The nanobody covered a largely helical surface of a DUF4219 domain-containing protein from Hemiptera, where exposed phenylalanine, leucine and methionine side chains lay beside accessible loop backbone and several glutamates. The structures and outcomes described here came from computation, with no affinity ever measured.

Target sequence: MELAKVNIGLLQGKENWSTWKFKVQAIFRGIAGAERVVNGTAKAPEELPPTATAAEKAKYEKDLESFNALHSMVFPILTTNMTEETLKKVMRFSLAHEIWNELQRLYEGTSEDRAYDLCIQFSQEYLELSQGRN

Starting nanobody: QVQLVETGGGLVQAGGSLRLSCATSGFTFSITYMGWYRQAPGKERELVASIISGVRTLYADSVKGRFTISRDNAKNTISLEMNSLKPDDTAVYYCNIRDSGSYKRENWGQGTQVTVSS

Numbering runs sequentially along each chain, without an antibody scheme. Each step was made on the incumbent, the best design up to that point.

## Step 1: S53G+S102A

In CDR2, S53 lay against target F75 and P76 and hydrogen-bonded to T79; in CDR3, S102 grazed target A44. S53G+S102A was predicted to be a better binder and became the incumbent. Both new residues made only glancing contacts, but binder V55 now met target T80. The loop may have settled closer, offsetting the lost hydrogen bond.

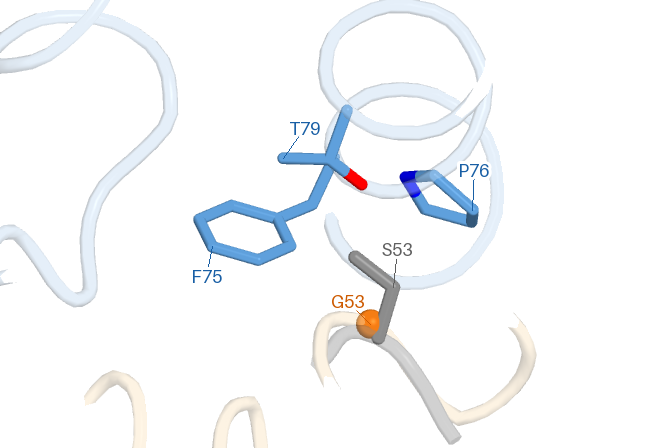
S53G, with the old residue gray, the new one orange, and target F75, P76 and T79 blue. These views use one predicted model apiece and draw its polar contacts as dashes; the description keeps to bonds found in a majority of the models.

## Step 2: T28G+F29L+S30N+R105Y

The backbones of CDR1 residues T28 and S30 hydrogen-bonded to target N68, binder F29 rested on target A44 and L64, and CDR3's R105 paired with target E47. Predicted affinity after these replacements stood far below the incumbent's. No reliable pose emerged; losing an aromatic contact and a salt bridge together may have been too much.

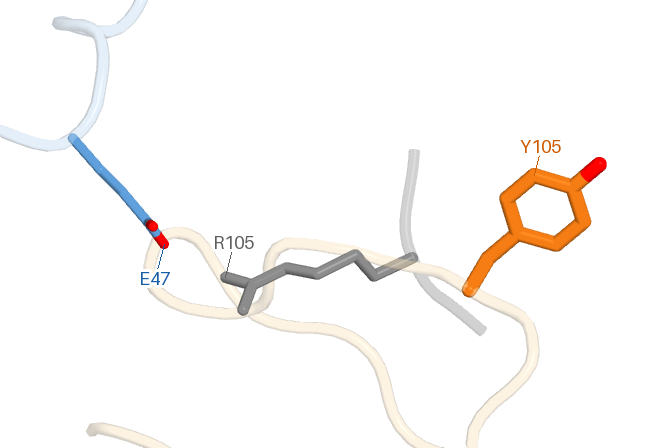
R105Y near target E47, with the variant laid onto the earlier pose.

## Step 3: F29R+S30G+S100A+G101V

Binder F29 and S30 held those same contacts, while in CDR3, S100 leaned on target H71 and G101 brushed target A44 and L95. With these replacements the modelled interaction was reinforced, and all four were carried forward.

R29 formed a salt bridge with target E61 and lay along N68, while V101 took over the A44 and L64 patch that phenylalanine had vacated. A100 kept the H71 contact. Both backbone bonds to N68 disappeared, but binder T32 gained a hydrogen bond to target S94, and binder Y33 gained contact with target F75 and a bond to the M91 backbone. Plausibly the set worked by adding a charge pair while keeping the hydrophobic patch covered.

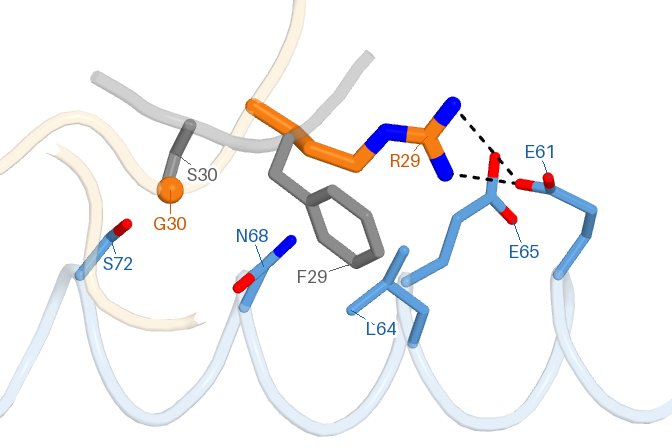
F29R+S30G near target E61, L64 and N68, with the old binder laid onto the new pose.

## Step 4: R29M+V101A

Binder R29 paired with target E61, and V101 covered target A44 and L64. Following R29M+V101A, the complex showed greatly impaired predicted binding. Neutral M29 only skimmed target N68, A101 held L64 alone, and the recent gains at binder T32 and Y33 vanished. Lost charge and lost bulk could both have contributed.

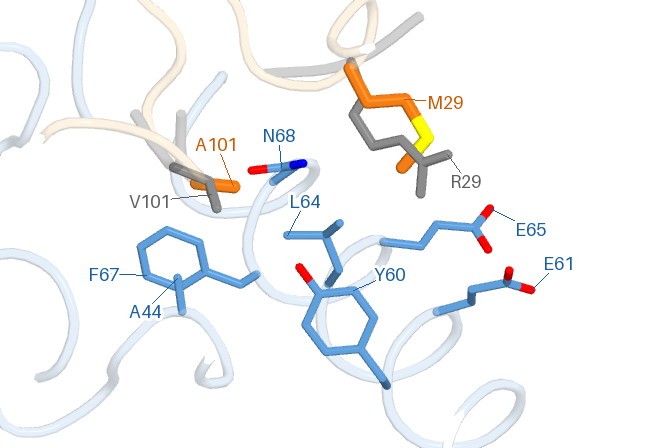
R29M+V101A with target A44, E61, L64 and N68.

## Step 5: R56F+R98Y

CDR2's R56 hydrogen-bonded to the target backbone at T79 and M82; CDR3's R98 did so at M91 and R92, and also bonded to S94. When R56F+R98Y was introduced, the predicted complex was far weaker, with no dependable pose. Aromatic rings probably could not stand in for arginine's multiple hydrogen-bond donors.

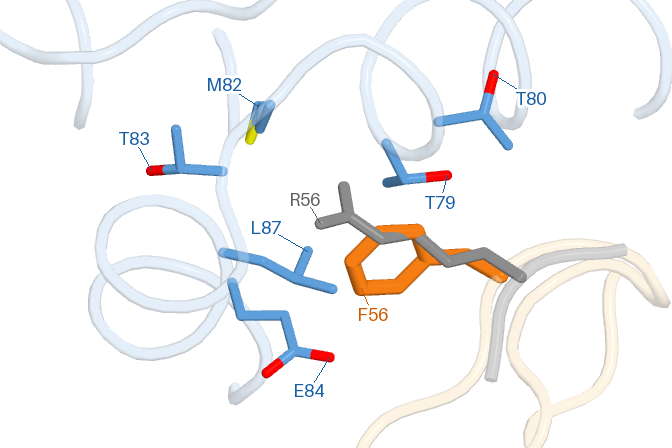
R56F with target T79, T80, M82 and L87.

## Step 6: G30R+Y33E+Y103N+R105Y

Binder Y33 nestled against target F75, M91, F93 and S94. G30 grazed target N68 and S72, Y103 had no steady partner, and R105 paired with target E47. The variant was computed to reduce affinity sharply. R30 reached target N68, but E33 scarcely met M91, and neither N103 nor Y105 engaged. A carboxylate probably suited this hydrophobic spot poorly, compounding the lost salt bridge.

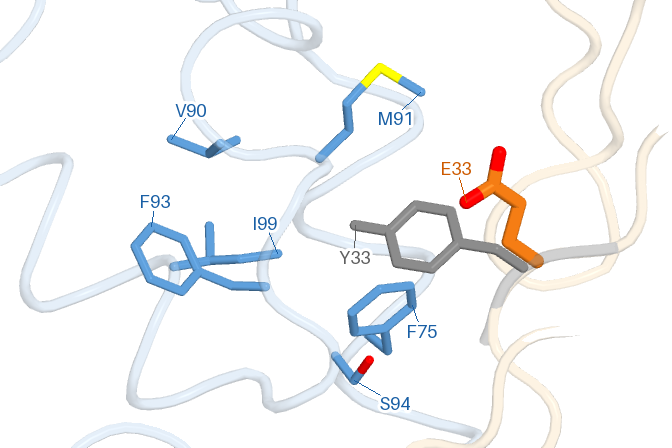
Y33E with target F75, M91, F93 and S94.

## Step 7: R29K+T32D+Y59P+Y103R

Binder R29 bridged to target E61, T32 touched target F75 and bonded to S94, Y59 brushed target E84, and Y103 was free. The result was predicted to be a much worse binder and could not be placed with confidence. Charge beside F75 or proline strain in CDR2 might have been responsible.

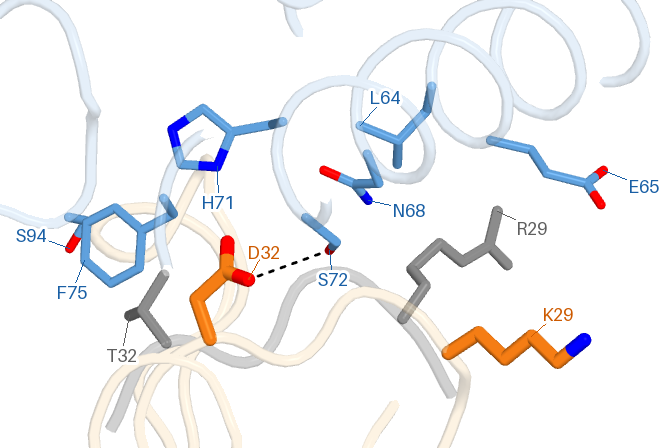
T32D and R29K with target N68, F75 and S94.

## Step 8: G53E+D99G+Y103P+R105K

Binder G53 lightly touched target F75 and P76, D99 skimmed target S94, Y103 was unengaged, and R105 paired with target E47. Computed affinity afterwards fell well below the incumbent's. The pose shifted: P103 met target L64 and binder G54 bonded to target T79, but K105 lost the salt bridge and binder T32 and Y33 lost contacts. Accommodating glutamate at position 53 may have displaced the binder.

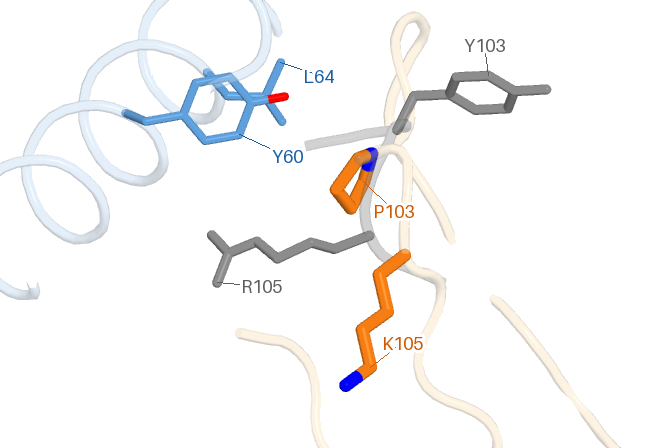
Y103P and R105K with target Y60 and L64, the old binder laid onto the new pose.

## Step 9: R56K+Y103W

Binder R56 bonded to the target backbone at T79 and M82 and lay across T80 and L87; Y103 had no lasting contact. Owing to R56K+Y103W, the modelled interaction was badly undermined. Lysine kept the packing and the M82 bond but lost the one to T79. Since W103 remained unengaged, the likelier cause was lysine's inability to span both sites.

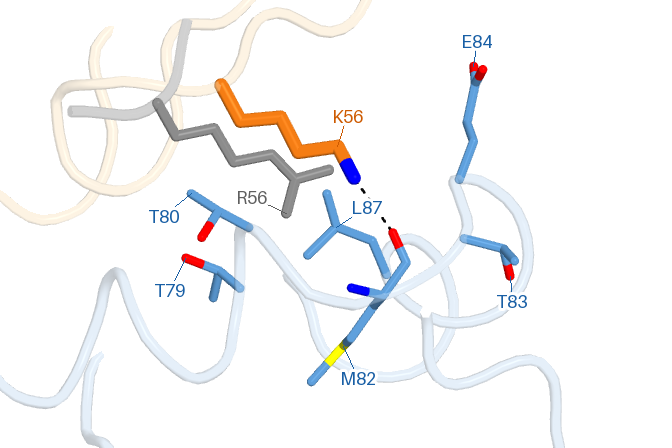
R56K with target T79, T80, M82 and L87.

## Step 10: Y33E+R56L

Both binder residues hydrogen-bonded to target backbone, Y33 at M91 and F93, R56 at T79 and M82. Following Y33E+R56L, predicted binding was severely impaired, and no convincing pose remained. Neither new side chain would normally donate a hydrogen bond, which may explain the loss.

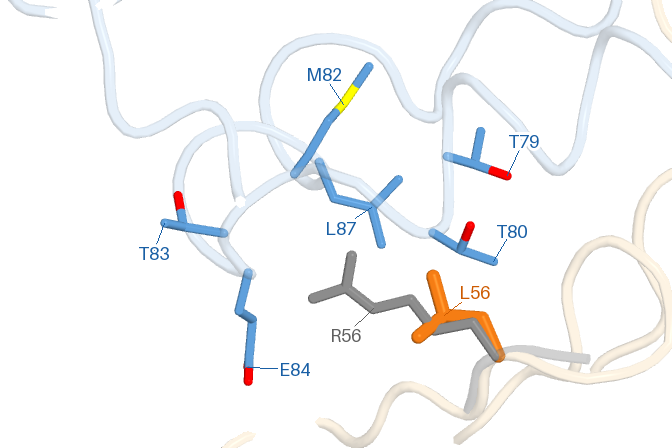
R56L near target T79 and M82, with the variant laid onto the earlier pose.

## Step 11: G30A+I52Y

Binder G30 skirted target N68 and S72, while CDR2's I52 sat among target F75, T79, L87 and M91. With G30A+I52Y introduced, the complex was expected to be much weaker. Its geometry was uncertain, but tyrosine may have overfilled the space that isoleucine occupied.

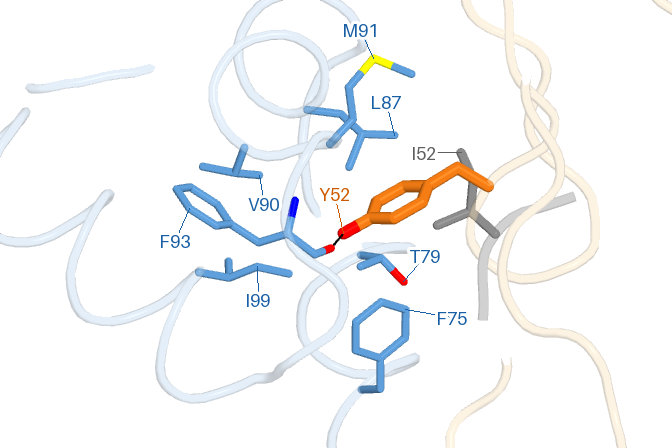
I52Y with target F75, T79, L87 and M91.

## Step 12: R56K+R98N

Binder R56 gripped the target backbone at T79 and M82, and R98 gripped it at M91 and R92. R56K+R98N was strongly affinity-reducing in the prediction and gave no trustworthy pose. Asparagine probably lacked the reach, and lysine the forked head, to reproduce those bonds.

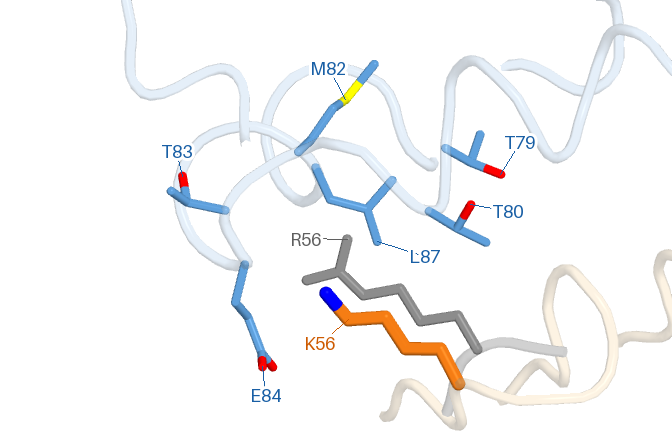
R56K with target T79, M82 and E84.

## Step 13: G30R+Y59I

Binder G30 made faint contact with target N68 and S72, as Y59 did with target E84. G30R+Y59I was modelled as a far poorer binder. R30 lay against target N68 and binder Y103 reached target E47, but binder Y33 lost F75 and both backbone bonds. Bulk at position 30 may have nudged CDR1 out of place.

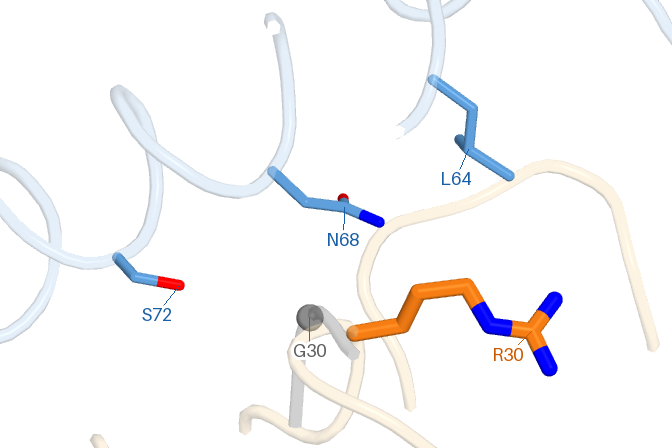
G30R with target L64, N68 and S72.

## Step 14: G30I+S50R

Binder G30 sat at the edge of target N68 and S72, and CDR2's S50 just reached target M91. Predicted affinity after G30I+S50R stood below the incumbent's. I30 pressed on N68 and S72, and binder V55 met target T80, while R50 added little. These contacts did not explain the decline.

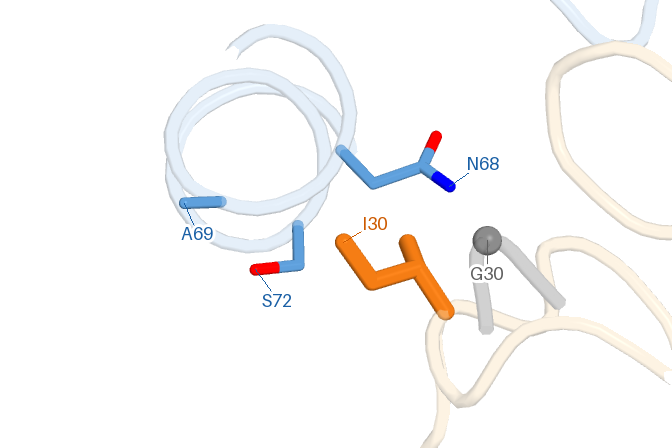
G30I with target N68, A69 and S72.

## Step 15: Y33N+D99R+V101M+Y103G

Binder Y33 engaged target F75 and the M91 loop, D99 brushed target S94, V101 covered target A44 and L64, and Y103 was free. The computed interaction was essentially undisturbed by these replacements, and the incumbent stayed. All four new residues touched the target only lightly, and binder T32 lost its hydrogen bond. However, binder R105 gained contact with target L95 and a salt bridge to E98, which perhaps compensated.

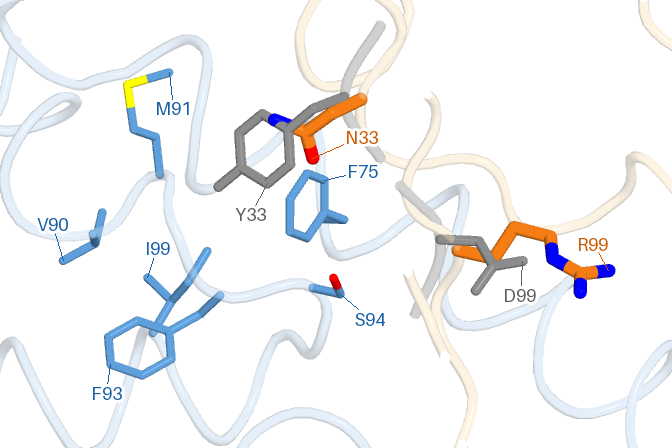
Y33N and D99R with target F75, M91, F93 and S94.

## Step 16: G30S+G53P+L58I+V101I

Binder G30 and G53 grazed the target near N68 and F75 respectively; L58 rested on target E84, K88 and M91, and V101 on target A44 and L64. Following these replacements, modelled binding was heavily impaired. Without a credible pose the cause was unclear, though proline may have distorted the CDR2 turn.

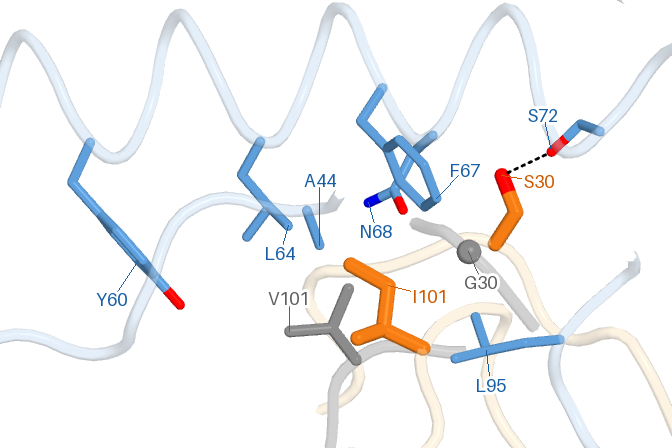
V101I and G30S with target A44, L64, N68 and S72.

## Step 17: V55I+R56L

Binder V55 skimmed target P76 and T80, beside R56 with its two bonds to target backbone. When V55I+R56L was introduced, the predicted complex was far weaker and had no settled pose. Extra hydrophobicity apparently could not replace arginine's hydrogen bonds.

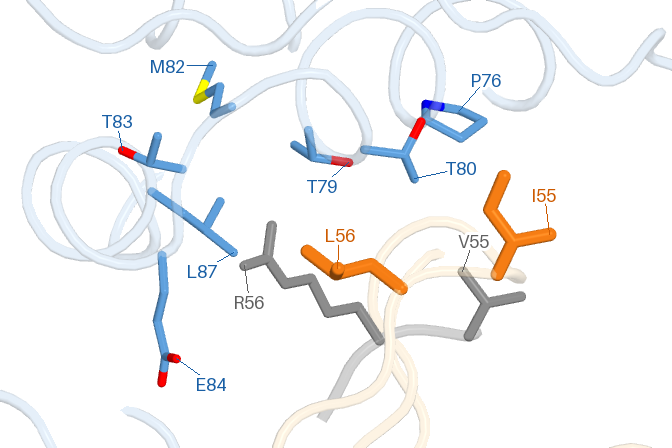
V55I+R56L with target P76, T79, T80 and M82.

## What this target wants

The best design came from step 3 and carried F29R+S30G+S53G+S100A+G101V+S102A. It was predicted to bind far better than the start, with a confidently modelled interface.

Final nanobody: QVQLVETGGGLVQAGGSLRLSCATSGFTRGITYMGWYRQAPGKERELVASIIGGVRTLYADSVKGRFTISRDNAKNTISLEMNSLKPDDTAVYYCNIRDAVAYKRENWGQGTQVTVSS

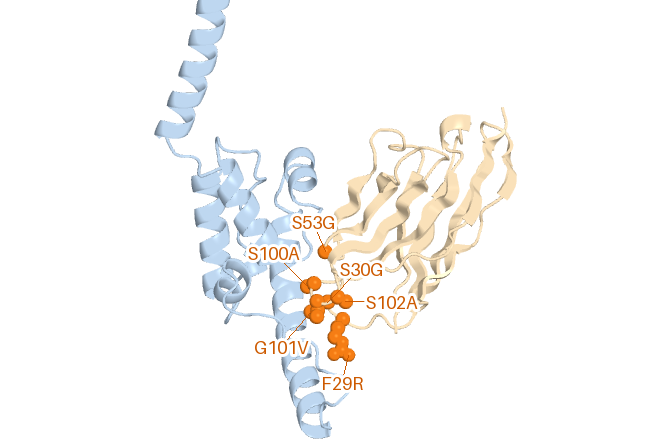
The final complex, with the target pale blue, the binder pale orange, and side chains that differ from the start as orange spheres.

The predictions favored a hydrophobic centre, with binder T32, Y33, I52 and L58 over target F75, L87 and M91, flanked by arginines at 56 and 98 that bonded to target backbone. Every variant lacking either arginine fared far worse, even with lysine at 56, although no replacement was tested alone. At the rim, they favored positive binder residues opposite target glutamates (R29 with E61, K64 with E84, R105 with E47), along with a small residue at 100 against target H71 and valine at 101 over target A44 and L64.

They also favored keeping glycine at binder positions 30 and 53, and disfavored combinations that put an acid at 32, 33 or 53, or tyrosine at 52. Tyrosine suited position 33 but was not indispensable, since neutral asparagine was tolerated in a variant that gained contacts elsewhere.